Designing a minibinder for ribosomal protein bS6

The target is small ribosomal subunit protein bS6 from Candidatus Shapirobacteria.

Target sequence: MKRNYELVVILNSEIKAEEQEETVSRIKKIISSVKGELISAKDWGKKEFTYPINKKPSGVYFLFEYEAEPQTVTLVKQRLQLEEKVVRYLLTVVERRPVKS

Starting binder: QIVELEDPEKGERVYVELEEDEDGAYGIYFSFYYKGKLIMSKPVTTKQFFELAQKNKLVKQAFEGTFSFQ

The predicted pose of the binder on its target:
Amino acid sequence: MKRNYELVVILNSEIKAEEQEETVSRIKKIISSVKGELISAKDWGKKEFTYPINKKPSGVYFLFEYEAEPQTVTLVKQRLQLEEKVVRYLLTVVERRPVKS
Amino acid sequence: QIVELEDPEKGERVYVELEEDEDGAYGIYFSFYYKGKLIMSKPVTTKQFFELAQKNKLVKQAFEGTFSFQ
């Protein structure tokens, strides 16, 4: 059963726009490679960090919303870790309602 | 994976908790405590978390601390 995911990616803010676009395109291809369905990709812009991350004062944030099978999560994470321009990422599942414990 | 938000005047304490599911994806929860007791735990989306982070410095610090290293 497919689930909805949110993937936030922080890119190095010092790369050129073309390299940023290429990295975003590769991330979209990672999603499609696991038969994920991309719902949206949003540029959240450059943000200053409260404390430096990887010695960088800022990064460019992107939100990808997509639908995929749960068992693909590990492969998506593994492929994202190979992306040199990605400083950090967070992959979350969208909860629809609380589940009884 | 706990980031603490606190209002010391009211004895309120809010934690941002991440729970990894069996597939390796995270759920994000805001857990509200009063005088050491859990009052409620509310799931939020990453989008909601980010929007709150734009309005509150402690939430921003929590948001920045939740990311996995590349």

Every structure and outcome here comes from computational prediction rather than measurement.

Trial 1. With Phe63→Ala, the binder is predicted to bind less readily. In the binder's second helix, Phe63 rests against the target's Tyr61, whereas alanine keeps no lasting contact. The binder's Phe50 picks up target Val8 and Tyr61, but apparently cannot make up for the missing ring.

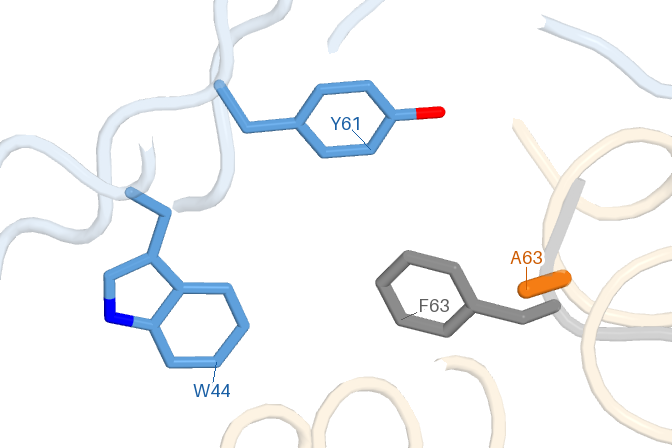
Phe63→Ala beside target Trp44 and Tyr61, with the old side chain gray, the new one orange and the target's residues blue. Only one of the repeated predictions is pictured each time, with dashes for its possible hydrogen bonds; the description keeps to bonds found in a majority of the models.

Trial 2. Were the binder to take on Phe69→His, no real change in binding would be expected. This second-helix phenylalanine only grazes the target's Arg88. Histidine makes a hydrogen bond to it, but the bond brings no clear benefit, and Phe69 stays.

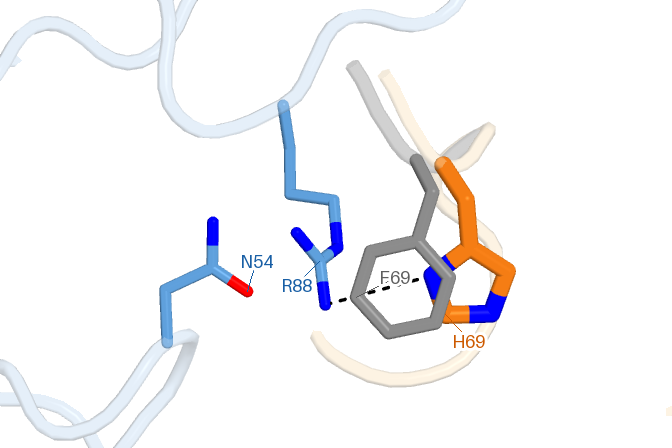
Phe69→His with target Asn54 and Arg88.

Trial 3. Thr66→Ala makes the binder superior to the incumbent in predicted binding, and is carried forward. Both residues just brush the target's Leu90, so the contacts don't explain the gain. Alanine favors helices more than threonine does, and may steady the binder's second helix.

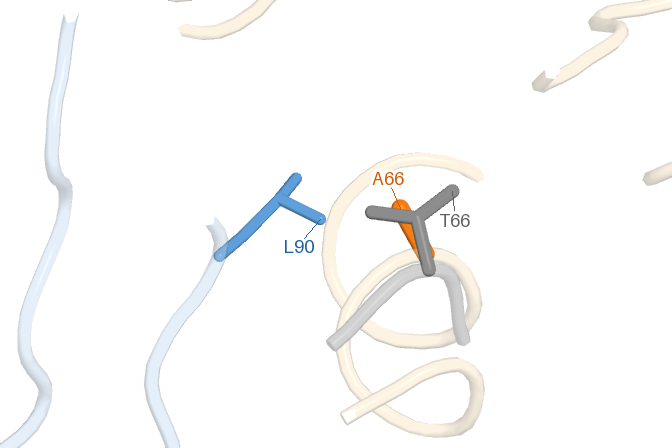
Thr66→Ala with target Leu90.

Trial 4. If the binder undergoes Lys47→Val, the complex is expected to form about as readily. Lys47, in the first helix, lies against the target's Trp44, close to the like charge of target Lys42. Valine removes that charge, keeps Trp44 and adds target Leu63. The tidier chemistry yields no clear gain, so lysine remains.

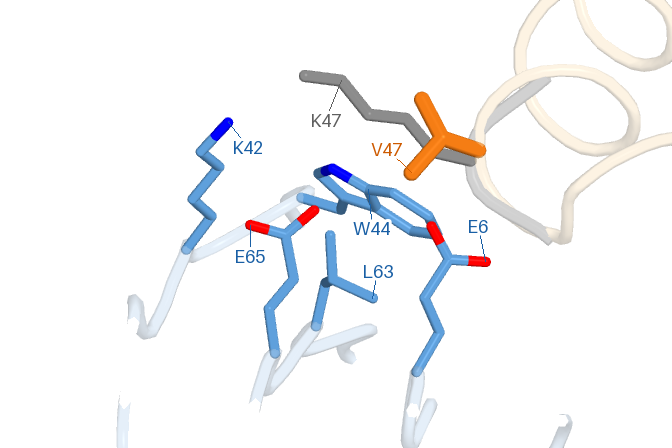
Lys47→Val among target Lys42, Trp44 and Leu63.

Trial 5. Given Glu64→Asp, the binder binds less readily in the prediction. From the second helix, Glu64 packs against the target's loop residues Phe49 and Thr50, hydrogen bonding to both the backbone and side chain of Thr50. The shorter aspartate keeps those bonds and adds one to target Tyr61, but loses the packing, while binder Phe67 loses touch with Tyr61. Glutamate's extra length seems to matter.

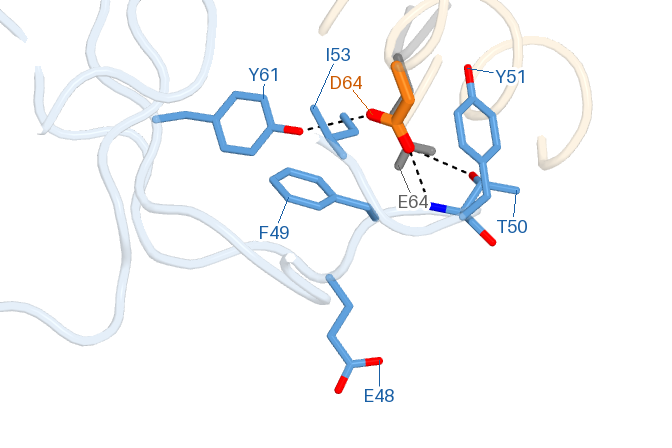
Glu64→Asp with target Phe49, Thr50 and Tyr61.

Trial 6. Adopting Phe67→Ile would leave predicted binding about unchanged. The second-helix ring touches the target's Val8, Ile10, Tyr61, Arg88, Tyr89 and Leu90, whereas isoleucine reaches only Ile10 and Ile53. Other binder residues may compensate: Phe63 gains target Val8, and Lys47 gains a backbone hydrogen bond to target Glu6. Phe67 is retained.

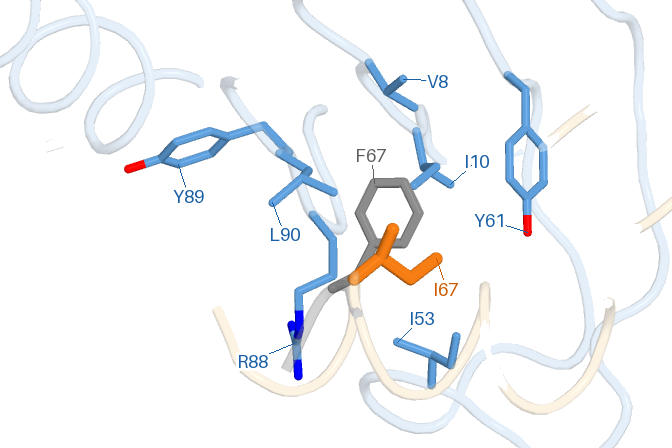
Phe67→Ile among target Val8, Ile10, Ile53, Tyr61 and Leu90.

Trial 7. For predicted binding, Thr46→Lys leaves the binder far inferior to the incumbent. Thr46, in the first helix, sits against the target's strand residues Glu6 and Val8, with a backbone hydrogen bond to Glu6 and another bond to Thr92. With lysine, the complex has no reliable modelled arrangement. A long, charged side chain probably cannot fit here, even beside a glutamate.

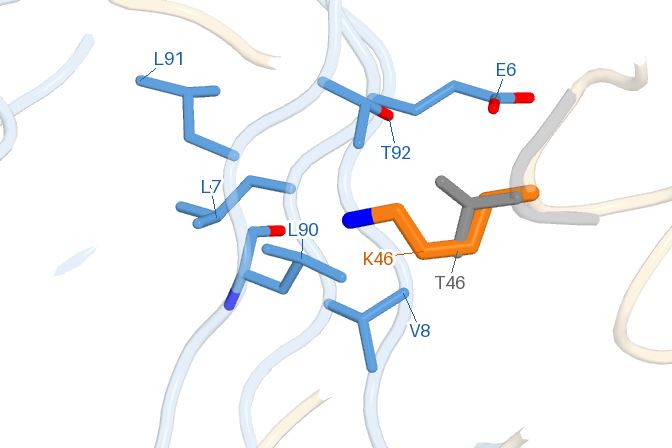
Thr46→Lys with target Glu6, Val8 and Thr92.

Trial 8. After Leu18→Ala, the complex is expected to form less readily. Leu18, on the binder's second strand, meets the target's Leu90, and alanine falls short of any stable contact. Losing this hydrophobic pairing is the likely cost.

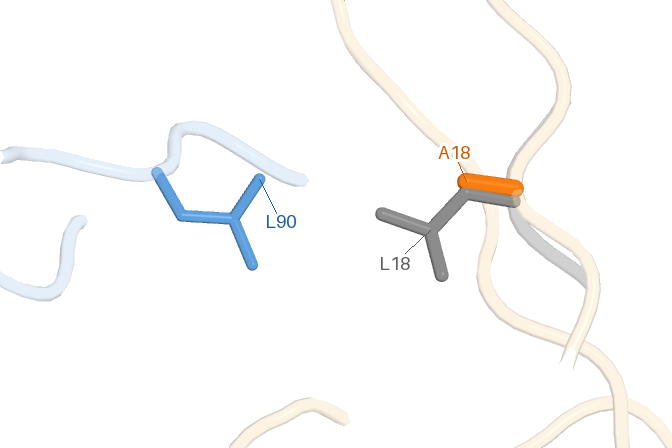
Leu18→Ala with target Leu90.

Trial 9. Carrying Gln61→Asn, the binder is predicted to bind much as before. At this second-helix position, packing against the target's Thr50 gives way to a hydrogen bond with it. The trade appears even, and Gln61 stays.

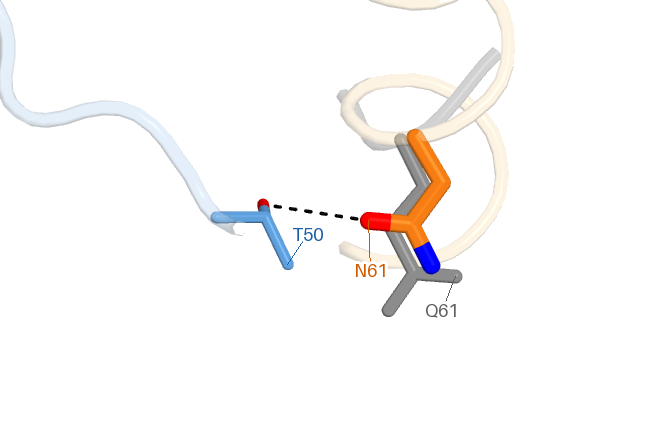
Gln61→Asn with target Thr50.

Trial 10. Were the binder to take on Glu64→Tyr, the predicted result would be a large loss of binding. Tyrosine packs against the target's Phe49 and Ile53 and makes a backbone hydrogen bond to Arg88, but gives up all contact with Thr50. Together with the aspartate result, this suggests the loop needs both glutamate's reach and its hydrogen bonding.

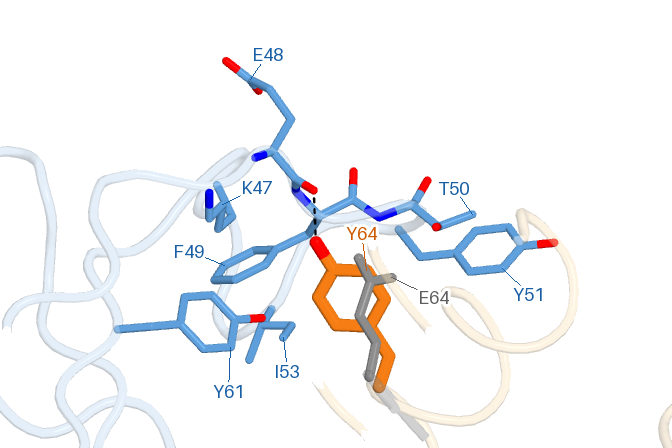
Glu64→Tyr with target Phe49, Thr50 and Ile53.

Trial 11. Ile28→Asp puts the binder far below the incumbent in predicted binding. On the third strand, Ile28 packs against the target's Thr92. Aspartate instead contacts target Val93 and Val94 and brings a negative charge near target Glu6. Binder Asp21 and Asp23 find new partners, but binder Glu20 loses its salt bridge to target Lys77, and binder Thr46 loses Glu6. Repulsion and lost packing plausibly shift the whole interface.

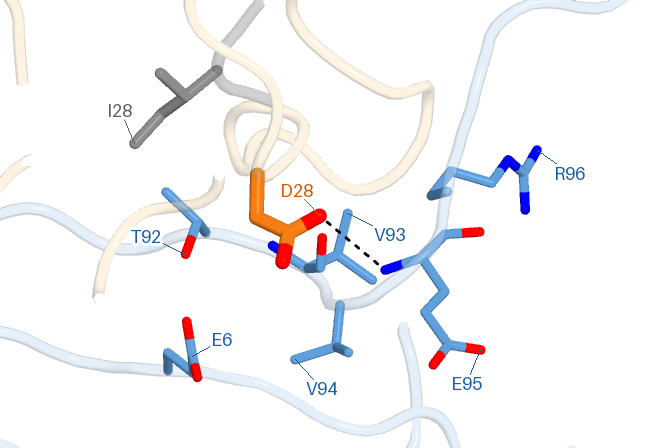
Ile28→Asp with target Glu6, Thr92, Val93 and Val94.

Trial 12. With Gln61→Arg in place, the complex should form about as readily, according to the prediction. Arginine leans on the target's Thr50 just as glutamine does. The position seems tolerant of polar side chains of varied length and charge, and glutamine is kept.

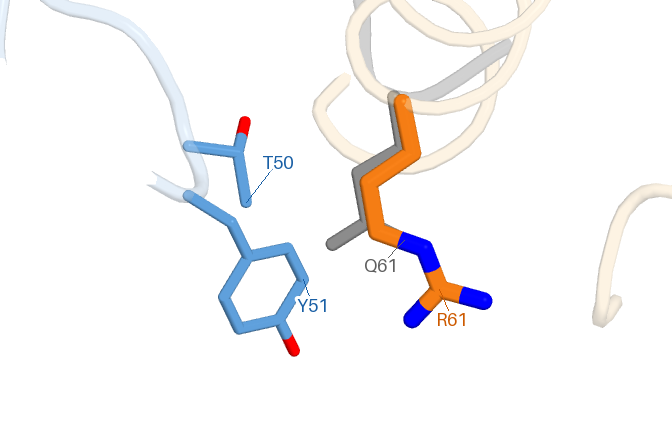
Gln61→Arg with target Thr50 and Tyr51.

Trial 13. Given Thr46→Ala, the binder is predicted to bind more readily, and this becomes the incumbent. Alanine keeps the packing and backbone hydrogen bond with the target's Glu6 while giving up Val8 and Thr92. Binder Lys47 adds its own backbone bond to Glu6, and binder Asp23 touches target Val73. A small residue probably lets the first helix settle against the target, which also fits the lysine result.

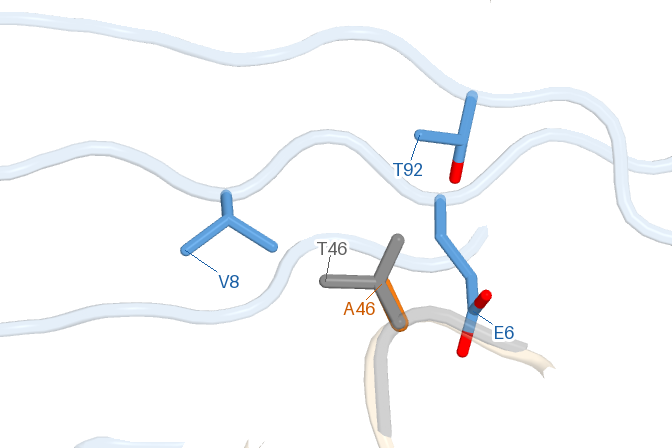
Thr46→Ala with target Glu6, Val8 and Thr92.

Trial 14. Taking on Ala25→Leu would bring a large predicted loss of binding. Ala25, on the third strand, nestles against the target's Tyr5 and Val73. Leucine keeps both and adds Val93, but binder Leu18, Glu20 and Asp23 lose target Leu90, Lys77 and Val73, respectively. The extra bulk seems to pry the neighboring contacts apart.

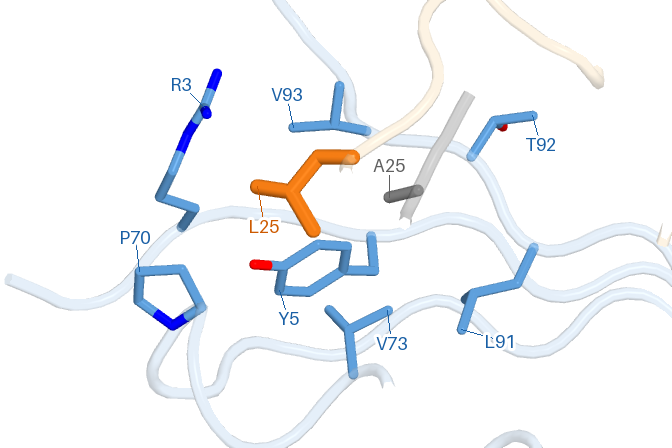
Ala25→Leu with target Tyr5, Val73 and Val93.

Trial 15. Gln48→Glu leaves the binder on par with the incumbent in predicted binding. Neither residue at this first-helix position holds a contact with the target. A new touch between binder Pro43 and target Pro98 makes no evident difference, and the edit is dropped.

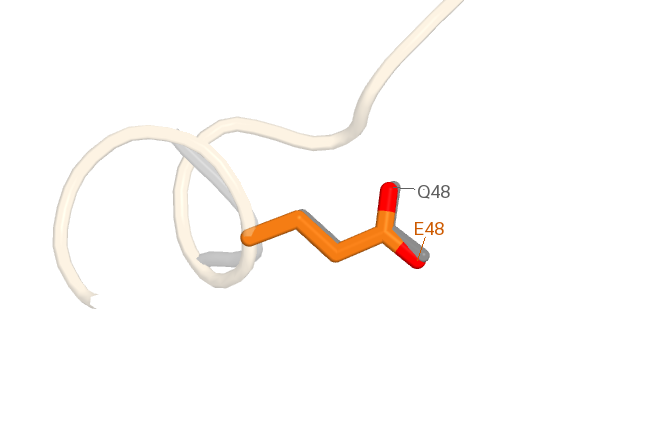
Gln48→Glu, with no target residue close enough to draw.

Trial 16. If the binder undergoes Gly65→Met, the complex is expected to form more readily, and the edit is kept. Neither residue engages the target consistently. Elsewhere, binder Lys47 gains target Leu63 and binder Asp23 loses target Val73, which hardly explains the result. Replacing a flexible glycine may stabilize the second helix.

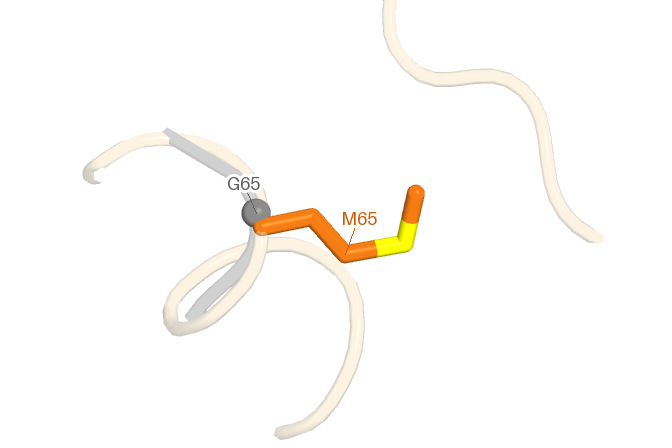
Gly65→Met, with no target residue near enough to show.

Trial 17. With Ile39→Gln, the binder is predicted to bind less readily. Ile39, on the fourth strand, has no persistent target contact. Glutamine skims the target's terminal Lys100 and Ser101, while binder Lys47 loses target Leu63. The cause is unclear, though isoleucine may support the binder's own sheet.

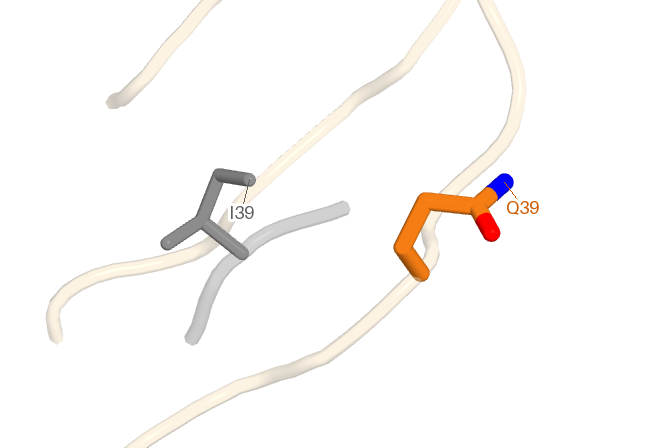
Ile39→Gln, with the old binder laid onto the new pose and no target residue close enough to draw.

The best design overall carries Thr46→Ala, Gly65→Met and Thr66→Ala. It is predicted to bind far better than the starting binder, with a confidently modelled interface.

Final binder: QIVELEDPEKGERVYVELEEDEDGAYGIYFSFYYKGKLIMSKPVTAKQFFELAQKNKLVKQAFEMAFSFQ

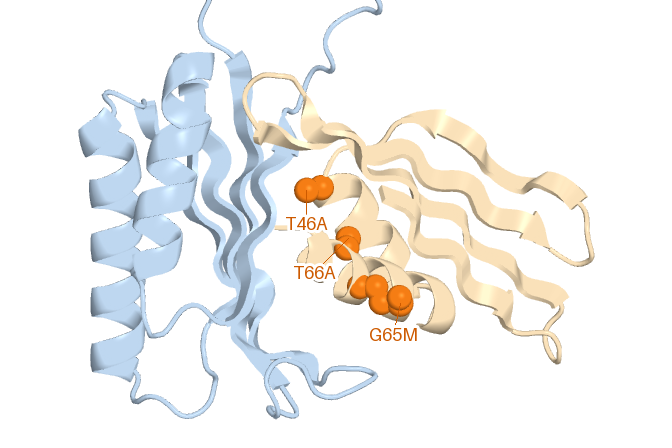
The final complex, with the target pale blue, the binder pale orange and the side chains that differ from the start as orange spheres.

The predictions favor a binder that pairs its third strand with the target's sheet, through backbone hydrogen bonds from binder Tyr26 to target Leu91 and Val93. Around that pairing, they favor hydrophobic binder residues: Leu18 against target Leu90, and Ile28 against target Thr92. Binder Glu20 and Asp21 form salt bridges to target Lys77 and Arg3, though neither is tested by an edit.

In the binder's helices, the predictions favor an aromatic ring at 63 against target Tyr61, and glutamate at 64 to both pack and hydrogen bond at the target's Phe49–Thr50 loop. The helix-friendly Met65 and Ala66 help with little or no target contact. Binder positions 47, 48, 61, 67 and 69 tolerate the substitutions tried.

Alanine is favored at binder positions 25 and 46, where space appears tight. The things to avoid are bulk at those two sites, a negative charge at 28 near target Glu6, trimming 18 or 63 to alanine, a shorter or aromatic residue at 64, and glutamine in place of Ile39.